Client: The target is antibiotic biosynthesis monooxygenase from Pseudomonadota.

Target sequence: MAIKFIVAVITAESGHADVVQKTLEAAVPVVRQEPGCLQYELHHDQSKPGRFVMVEQWQDAEALKLHSEAPAFRQLSGVLNGRASLDILDLAKIV

Starting nanobody, numbered sequentially: QVQLVESGGGLVQAGGSLRLSCAASGYISSISTMGWYRQAPGKERELVAGIGGDGSSTYYADSVKGRFTISRDNAKNTVYLQMNSLKPEDTAVYYCAAKDYTGSGYSYWGQGTQVTVSS

The two are predicted to dock like this:
Amino acid sequence: MAIKFIVAVITAESGHADVVQKTLEAAVPVVRQEPGCLQYELHHDQSKPGRFVMVEQWQDAEALKLHSEAPAFRQLSGVLNGRASLDILDLAKIV
Amino acid sequence: QVQLVESGGGLVQAGGSLRLSCAASGYISSISTMGWYRQAPGKERELVAGIGGDGSSTYYADSVKGRFTISRDNAKNTVYLQMNSLKPEDTAVYYCAAKDYTGSGYSYWGQGTQVTVSS
């Protein structure tokens, strides 16, 4: 089973950067304890205020599916809806 | 320091069952999520099953769903893998692993226990 490499780019709408950041920060420790989570690291884009990047690895597609159905993700998605845009990069490792 | 010690591996005929145990000791307050990896000859190590600290979240690889069950007894700091309907392709070294509270991914590892399934 191939490890899933994900980069999620979260861009907060004007006036929402603080709540978006705090929501993402709160999710990190919970998501990291998901058994199929291998990496979940939150970054701020230093050149773009209010743009955040989550660097993720998941054991396989099933682990990622379970994450998408988990209460922590549903909660995060609910807060981000209307406050941020989300761009998911589903990556295949070349080297 | 956290130590993970596996037991319960062995030789079994196809269709049989084994129960693996992983006892955690040392500074166990620093770990929560635990799991079982396996590594077959010539293959990369894969997460077979995982369980959250309170026992409510589980993960199973597709190849073992319905046959393997992970559980934990937090009073004994022990995680179990009940392996039923074993197949020759389940032959591997099985490693207990644990996540620390602050890290994503598994950072503590046992020495491994051999499981061999004969046809």

Consultant: Every structure and outcome here is computed, so the verdicts reflect predictions rather than measured affinities.

Client: Does mutating the binder with Asp54Ser + Ser104Ala improve complementarity at the interface?

Consultant: No, predicted binding is far worse, with no reliable pose. Asp54 in CDR2 has no steady contact to lose. Ser104 in CDR3 originally packs against target Arg32, Gln39 and Tyr40 and hydrogen-bonds to the Tyr40 backbone. Alanine lacks its hydroxyl, but this pair alone cannot show which mutation is responsible.

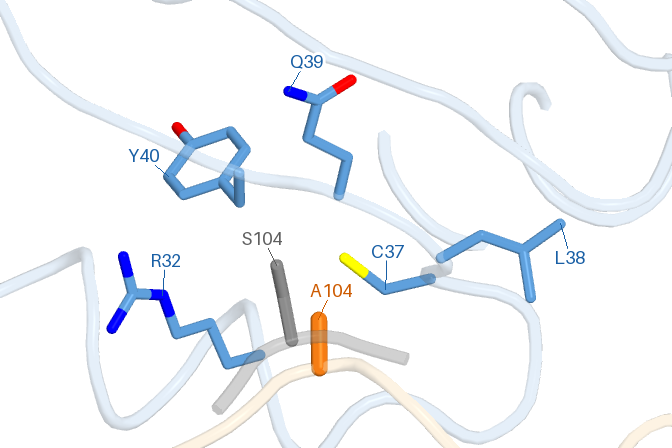
Ser104Ala, with the old side chain gray, the new one orange, and target residues including Arg32, Gln39 and Tyr40 blue. These views use one predicted model apiece and draw its polar contacts as dashes; the text goes by what most predictions agree on, which may be fewer bonds.

Client: Does Ser57Trp + Tyr59Trp bring about stronger binding than the current lead, the starting design?

Consultant: No, predicted binding weakens. In CDR2, Ser57 only grazes target Pro35, whereas Trp57 packs against target Glu34, Pro35 and Ala70. Trp59 keeps tyrosine's hydrogen bond to target Asp60 but leaves Pro35, and binder Asp100 loses its backbone bond to target Gln33. The added bulk may disturb the fit.

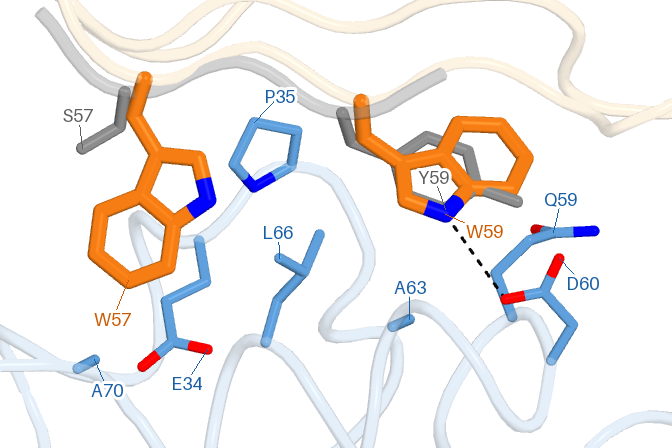
Ser57Trp + Tyr59Trp near target Glu34, Pro35, Asp60 and Ala70.

Client: Would Lys99Phe + Tyr101Leu make a stronger or a weaker candidate?

Consultant: Much weaker, it seems, as the model cannot place it with confidence. In the lead's CDR3, Lys99 hydrogen-bonds to the backbone of target Arg32, Glu34 and Cys37, while Tyr101 bonds to target Gln33 through its own backbone. Lysine's ammonium group suits backbone carbonyls and phenylalanine offers no substitute, so I suspect position 99.

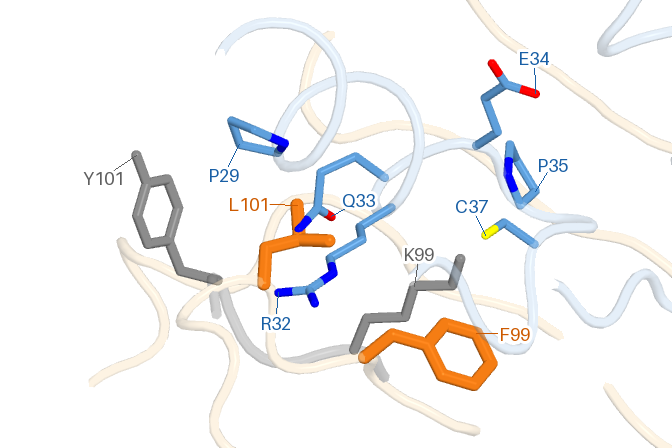
Lys99Phe + Tyr101Leu laid onto the lead's pose, near target Arg32, Gln33, Glu34 and Cys37.

Client: Does Tyr59Gln + Ser104Thr improve the fit?

Consultant: No, modelled binding worsens. The binder's new glutamine keeps the bond to target Asp60 and adds one to the target Gly36 backbone, but gives up the ring's packing on target Gln59 and Asp60. Thr104 touches target Leu38 and Gln39, losing serine's contacts with Arg32 and Tyr40. Binder Asp100 again lets go of target Gln33. The gains apparently fail to cover the losses.

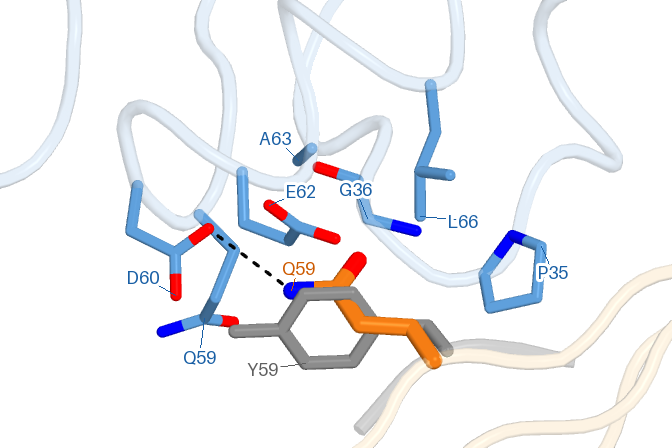
Tyr59Gln near target Pro35, Gly36, Asp60 and Ala63.

Client: Does Ser32Ala + Asp100Phe + Tyr106Trp strengthen binding?

Consultant: No, predicted binding falls sharply, and no credible complex emerges. In the lead, CDR1's Ser32 brushes target Gln33, and Asp100 bonds to it through the backbone. Tyr106 in CDR3 packs on target Pro35 and Leu38 and hydrogen-bonds to the Pro35 backbone. A larger ring without the hydroxyl might spoil that, though the other mutations could contribute.

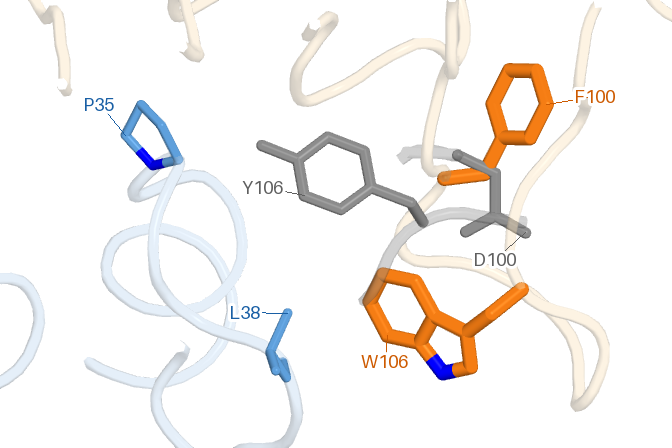
Asp100Phe + Tyr106Trp laid onto the lead's pose, with target Pro35 and Leu38.

Client: Would Tyr59Arg + Gly103Arg be stronger or weaker?

Consultant: Far weaker, by prediction, with its placement uncertain. Arginine might seem suited to target Asp60, but it replaces a ring that also rests on target Pro35, Gln59 and Ala63. Gly103 in CDR3 lies at the edge of target Arg32, where another positive charge could be repelled. Either may matter.

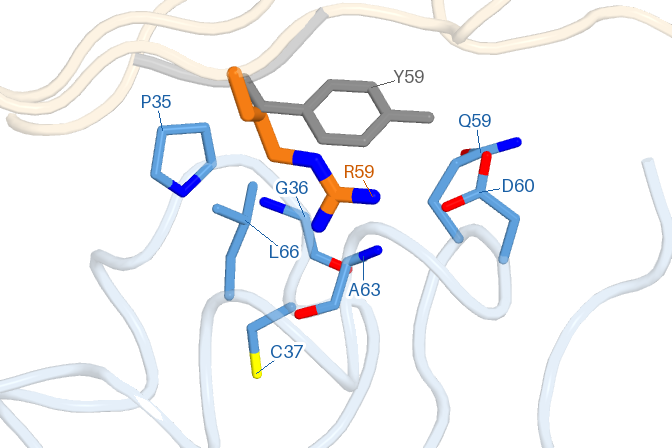
Tyr59Arg laid onto the lead's pose, near target Pro35, Gln59, Asp60 and Ala63.

Client: Does Thr33Phe + Lys99Trp + Ser104Asn improve complementarity?

Consultant: No, computed binding is far worse, and the docking is unreliable. Thr33 in CDR1 normally hydrogen-bonds to both the side chain and backbone of target Gln33. Aromatic rings here and at binder position 99 probably crowd a site that favors polar partners. Asn104 also enlarges the residue beside target Gln39 and Tyr40.

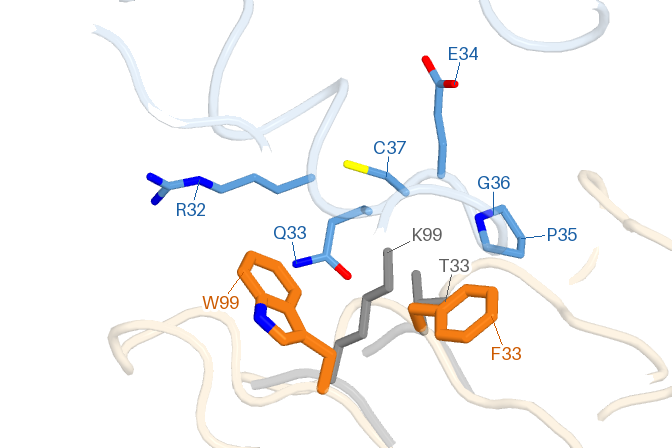
Thr33Phe + Lys99Trp laid onto the lead's pose, along target Arg32 to Cys37.

Client: Does Tyr101Leu + Ser104Ala bring about stronger binding than the current lead?

Consultant: Yes, stronger binding is predicted, and this becomes the current lead. Leu101 loses the backbone bond to target Gln33 and only skims it. Ala104 gives up target Tyr40 but packs against target Arg32, Cys37, Leu38 and Gln39, while binder Lys99 gains packing on target Pro35. A methyl group may sit more snugly here. Both mutations appeared in failed candidates, which now points to their partners there, Asp54Ser and Lys99Phe, though contacts do not explain the Asp54Ser case.

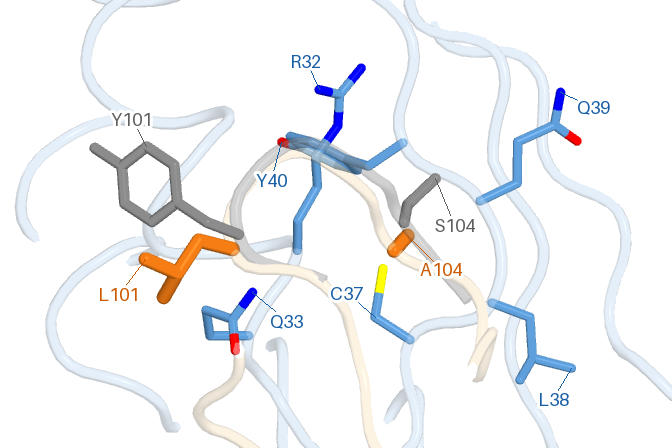
Tyr101Leu + Ser104Ala near target Arg32, Gln33, Cys37, Leu38 and Gln39.

Client: Would adding Ile28Thr + Ser32Gly + Thr58Ile give a stronger or a weaker candidate?

Consultant: Stronger, the predictions suggest, so all three join the lead. In CDR1, position 28 still has no steady contact and position 32 still just brushes target Gln33. Ile58 in CDR2 adds a light touch on target Pro35 to threonine's on Leu66. Elsewhere, binder Ser57 packs on Pro35, and the backbones of binder Leu101 and Gly103 bond to Gln33. The benefit looks indirect, perhaps from loops settling.

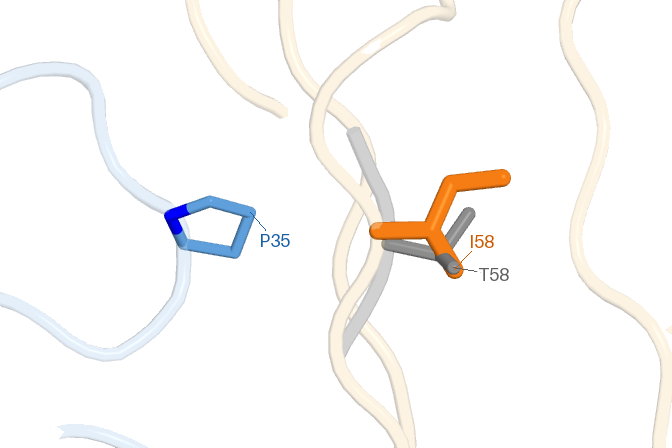
Thr58Ile beside target Pro35.

Client: Does Gly50Arg + Ser57Lys + Gly105Leu improve the interface?

Consultant: No, predicted binding worsens greatly, leaving no dependable pose. The lead's Gly50 and Ser57, both in CDR2, lie by target Pro35, and Gly105 in CDR3 grazes target Leu38. Long, charged side chains may be hard to accommodate against proline's nonpolar ring, but no mutation is tested alone.

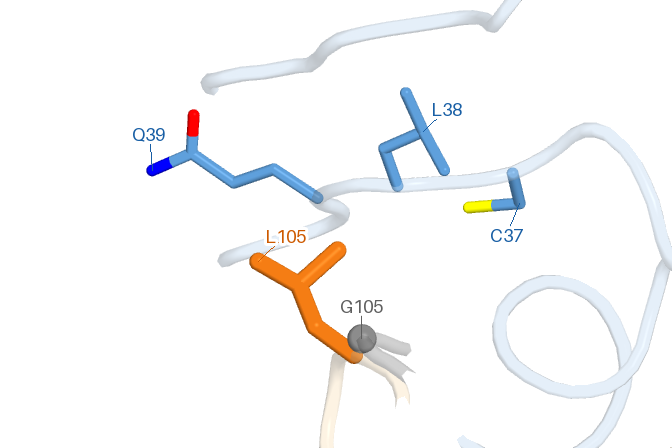
Gly105Leu laid onto the lead's pose, near target Cys37, Leu38 and Gln39.

Client: Does Thr33Ile + Ile58Thr produce stronger binding?

Consultant: No, modelled binding is much weaker. Ile33 packs on target Gln33 and Pro35 and keeps its own backbone bond, but the other hydrogen bonds to Gln33 vanish with threonine's hydroxyl. Thr58 loses its touch on Pro35, and binder Ser57 stops packing there. The hydroxyl seems important, although the reversal at position 58 may share the blame.

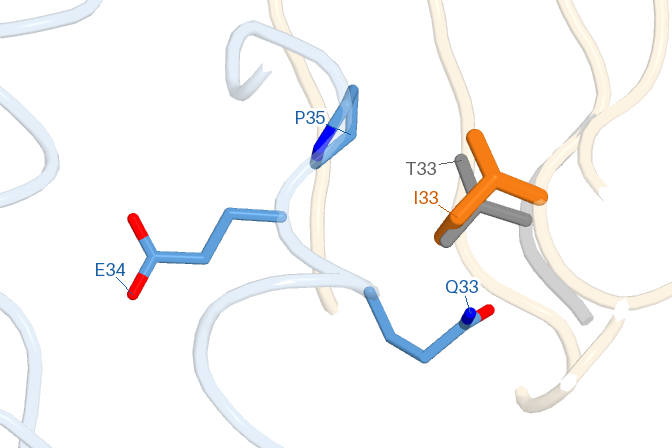
Thr33Ile near target Gln33, Glu34 and Pro35.

Client: Would Gly50Arg + Tyr59Ser be a stronger or a weaker candidate?

Consultant: Far weaker, it seems, and the model finds no convincing arrangement. The current lead's Tyr59 spans target Pro35, Gln59, Asp60, Glu62, Ala63 and Leu66, a surface serine is too short to cover. Arginine again replaces the glycine beside Pro35 and may simply lack room.

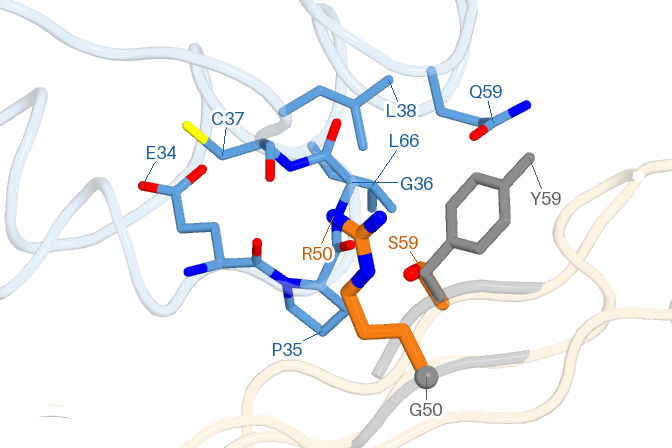
Gly50Arg + Tyr59Ser laid onto the lead's pose, near target Pro35, Leu38, Gln59 and Leu66.

Client: Does Thr33Pro + Tyr59Trp improve complementarity?

Consultant: No, predicted binding is far worse, and the binder shifts position. Pro33, with neither hydroxyl nor backbone NH, abandons target Gln33 and packs on target Pro35, Ala63 and Leu66. Trp59 moves from tyrosine's patch to target Leu38. Binder Asp100 and Leu101 lose their bonds to Gln33, and framework Lys65 loses its salt bridge to target Glu62. Trp59 caused no such shift earlier, which makes proline the likelier trigger.

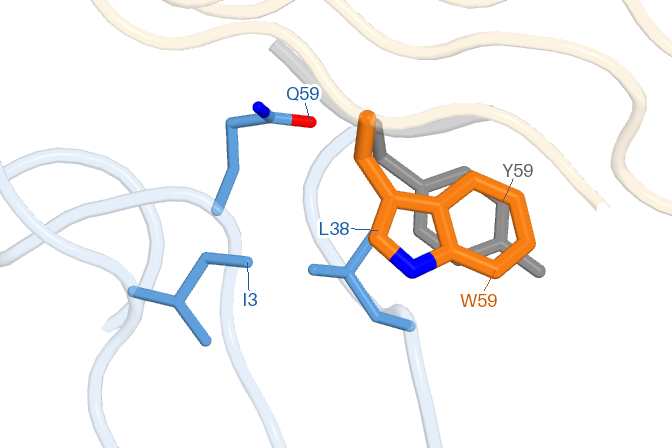
Tyr59Trp, with the old binder laid onto the new pose, near target Ile3, Leu38 and Gln59.

Client: Does Gly32Leu + Gly105Glu bind more strongly than the current lead?

Consultant: No, predicted binding roughly matches the lead, which stays. Leu32 loses glycine's faint contact with target Gln33, and Glu105 grazes target Leu38 as glycine does. Binder Tyr59 slips off target Pro35 and binder Gly103 loses its bond to Gln33, at little apparent cost. Both mutated positions seem peripheral enough to take larger side chains.

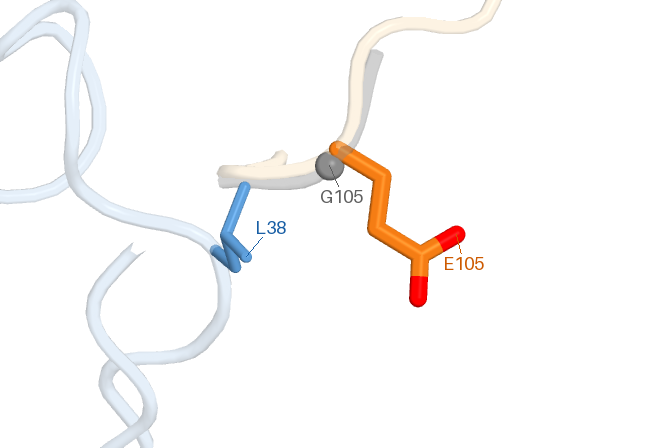
Gly105Glu beside target Leu38.

Client: Would Thr33Arg + Thr102Asp be stronger or weaker?

Consultant: Much weaker, by prediction, with no trustworthy pose. Arginine is probably too long to reproduce Thr33's close hydrogen bonds with target Gln33. Thr102 in CDR3 bonds to target Arg32 through its backbone, which aspartate could in principle still do. That leaves position 33 as the main suspect.

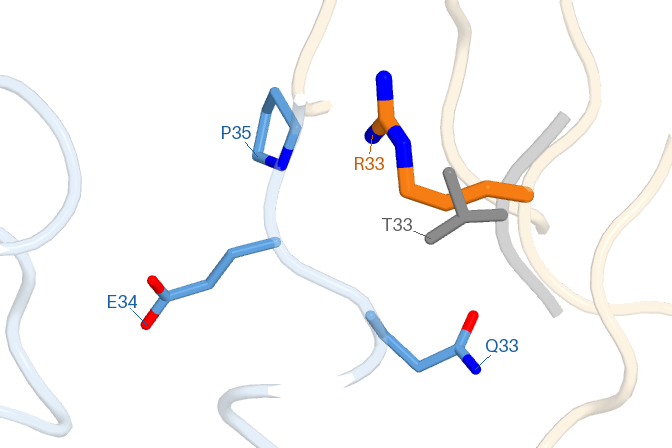
Thr33Arg near target Gln33, Glu34 and Pro35.

Client: Does Gly32Asn + Ile51Met + Gly103Trp improve the fit?

Consultant: No, computed binding worsens. Asn32 gains packing on target Gln33, and Met51 in CDR2 skims target Pro35 as isoleucine does. Trp103 loses glycine's backbone bond to Gln33 and makes only glancing contact with target Arg32, Gln33 and Glu41. The preceding candidate with Leu32 lost that bond cheaply, so the poorly seated ring may matter more.

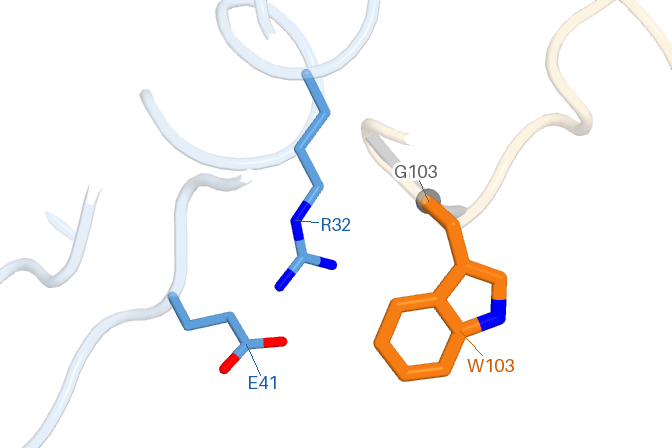
Gly103Trp near target Arg32 and Glu41.

Client: Does Gly52Asn + Gly105Arg bring about stronger binding?

Consultant: Yes, predicted binding strengthens, making this the current lead. In CDR2, Gly52 only brushes target Pro35, whereas Asn52 packs against target Gln33. Arg105 remains in marginal contact with target Leu38. Binder Ser57 stops packing on Pro35, and binder Tyr59 on target Gln59. The new Gln33 contact is a plausible source of the gain, but arginine's share cannot be separated.

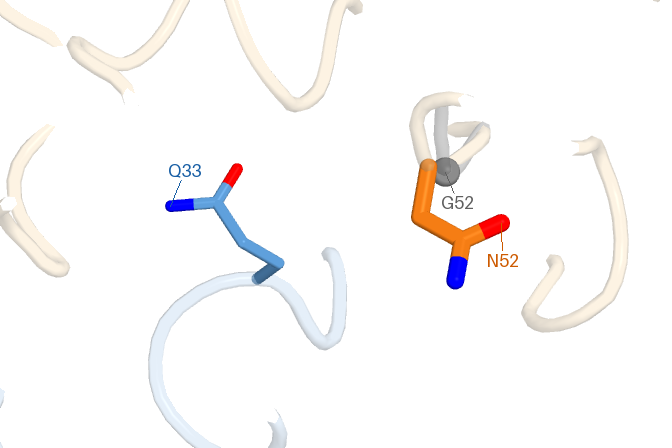
Gly52Asn beside target Gln33.

Client: Would Gly50Trp + Tyr59Lys make a stronger or a weaker candidate?

Consultant: Far weaker, it seems, as the predicted pose is unreliable. Lysine could pair with target Asp60 or Glu62, but lacks tyrosine's flat surface for target Pro35, Ala63 and Leu66. Tryptophan probably overfills glycine's space beside Pro35.

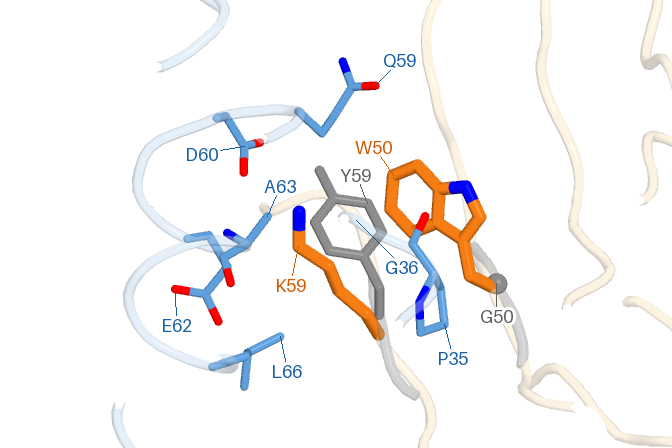
Gly50Trp + Tyr59Lys laid onto the lead's pose, near target Pro35, Asp60, Glu62, Ala63 and Leu66.

Client: Which design is best overall?

Consultant: The one carrying Ile28Thr + Ser32Gly + Gly52Asn + Thr58Ile + Tyr101Leu + Ser104Ala + Gly105Arg. Its modelled interface is confident, and its predicted binding is far better than the starting design's.

Final sequence: QVQLVESGGGLVQAGGSLRLSCAASGYTSSIGTMGWYRQAPGKERELVAGINGDGSSIYYADSVKGRFTISRDNAKNTVYLQMNSLKPEDTAVYYCAAKDLTGARYSYWGQGTQVTVSS

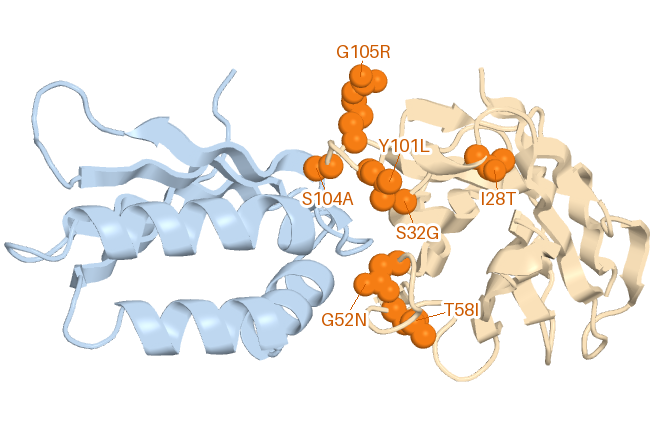
The final complex, with the target pale blue, the binder pale orange and side chains that differ from the start as orange spheres.

Client: What does this target want from a binder?

Consultant: The predictions favor precise hydrogen bonding to target Arg32 through Cys37, with close packing around Pro35. On the binder, that means a small hydroxyl-bearing threonine at 33 for target Gln33, lysine at 99 for the target backbone, and a CDR3 backbone at 100 to 103 that can reach Arg32 and Gln33. Binder Tyr59 covers target Pro35, Ala63 and Leu66 while bonding to Asp60, and binder Tyr106 covers Pro35 and Leu38. Framework Leu47 rests on target Gln59, and framework Lys65 pairs with target Glu62.

The favored refinements are mostly modest, such as binder Ala104 against target Cys37 and Leu38, and binder Asn52 against Gln33. Binder positions 32 and 105 tolerate variety. The predictions discourage replacing binder Thr33, Tyr59 or Lys99, and putting bulk at binder Gly50 or Gly103. Since the mutations all come in combinations, these preferences remain inferences.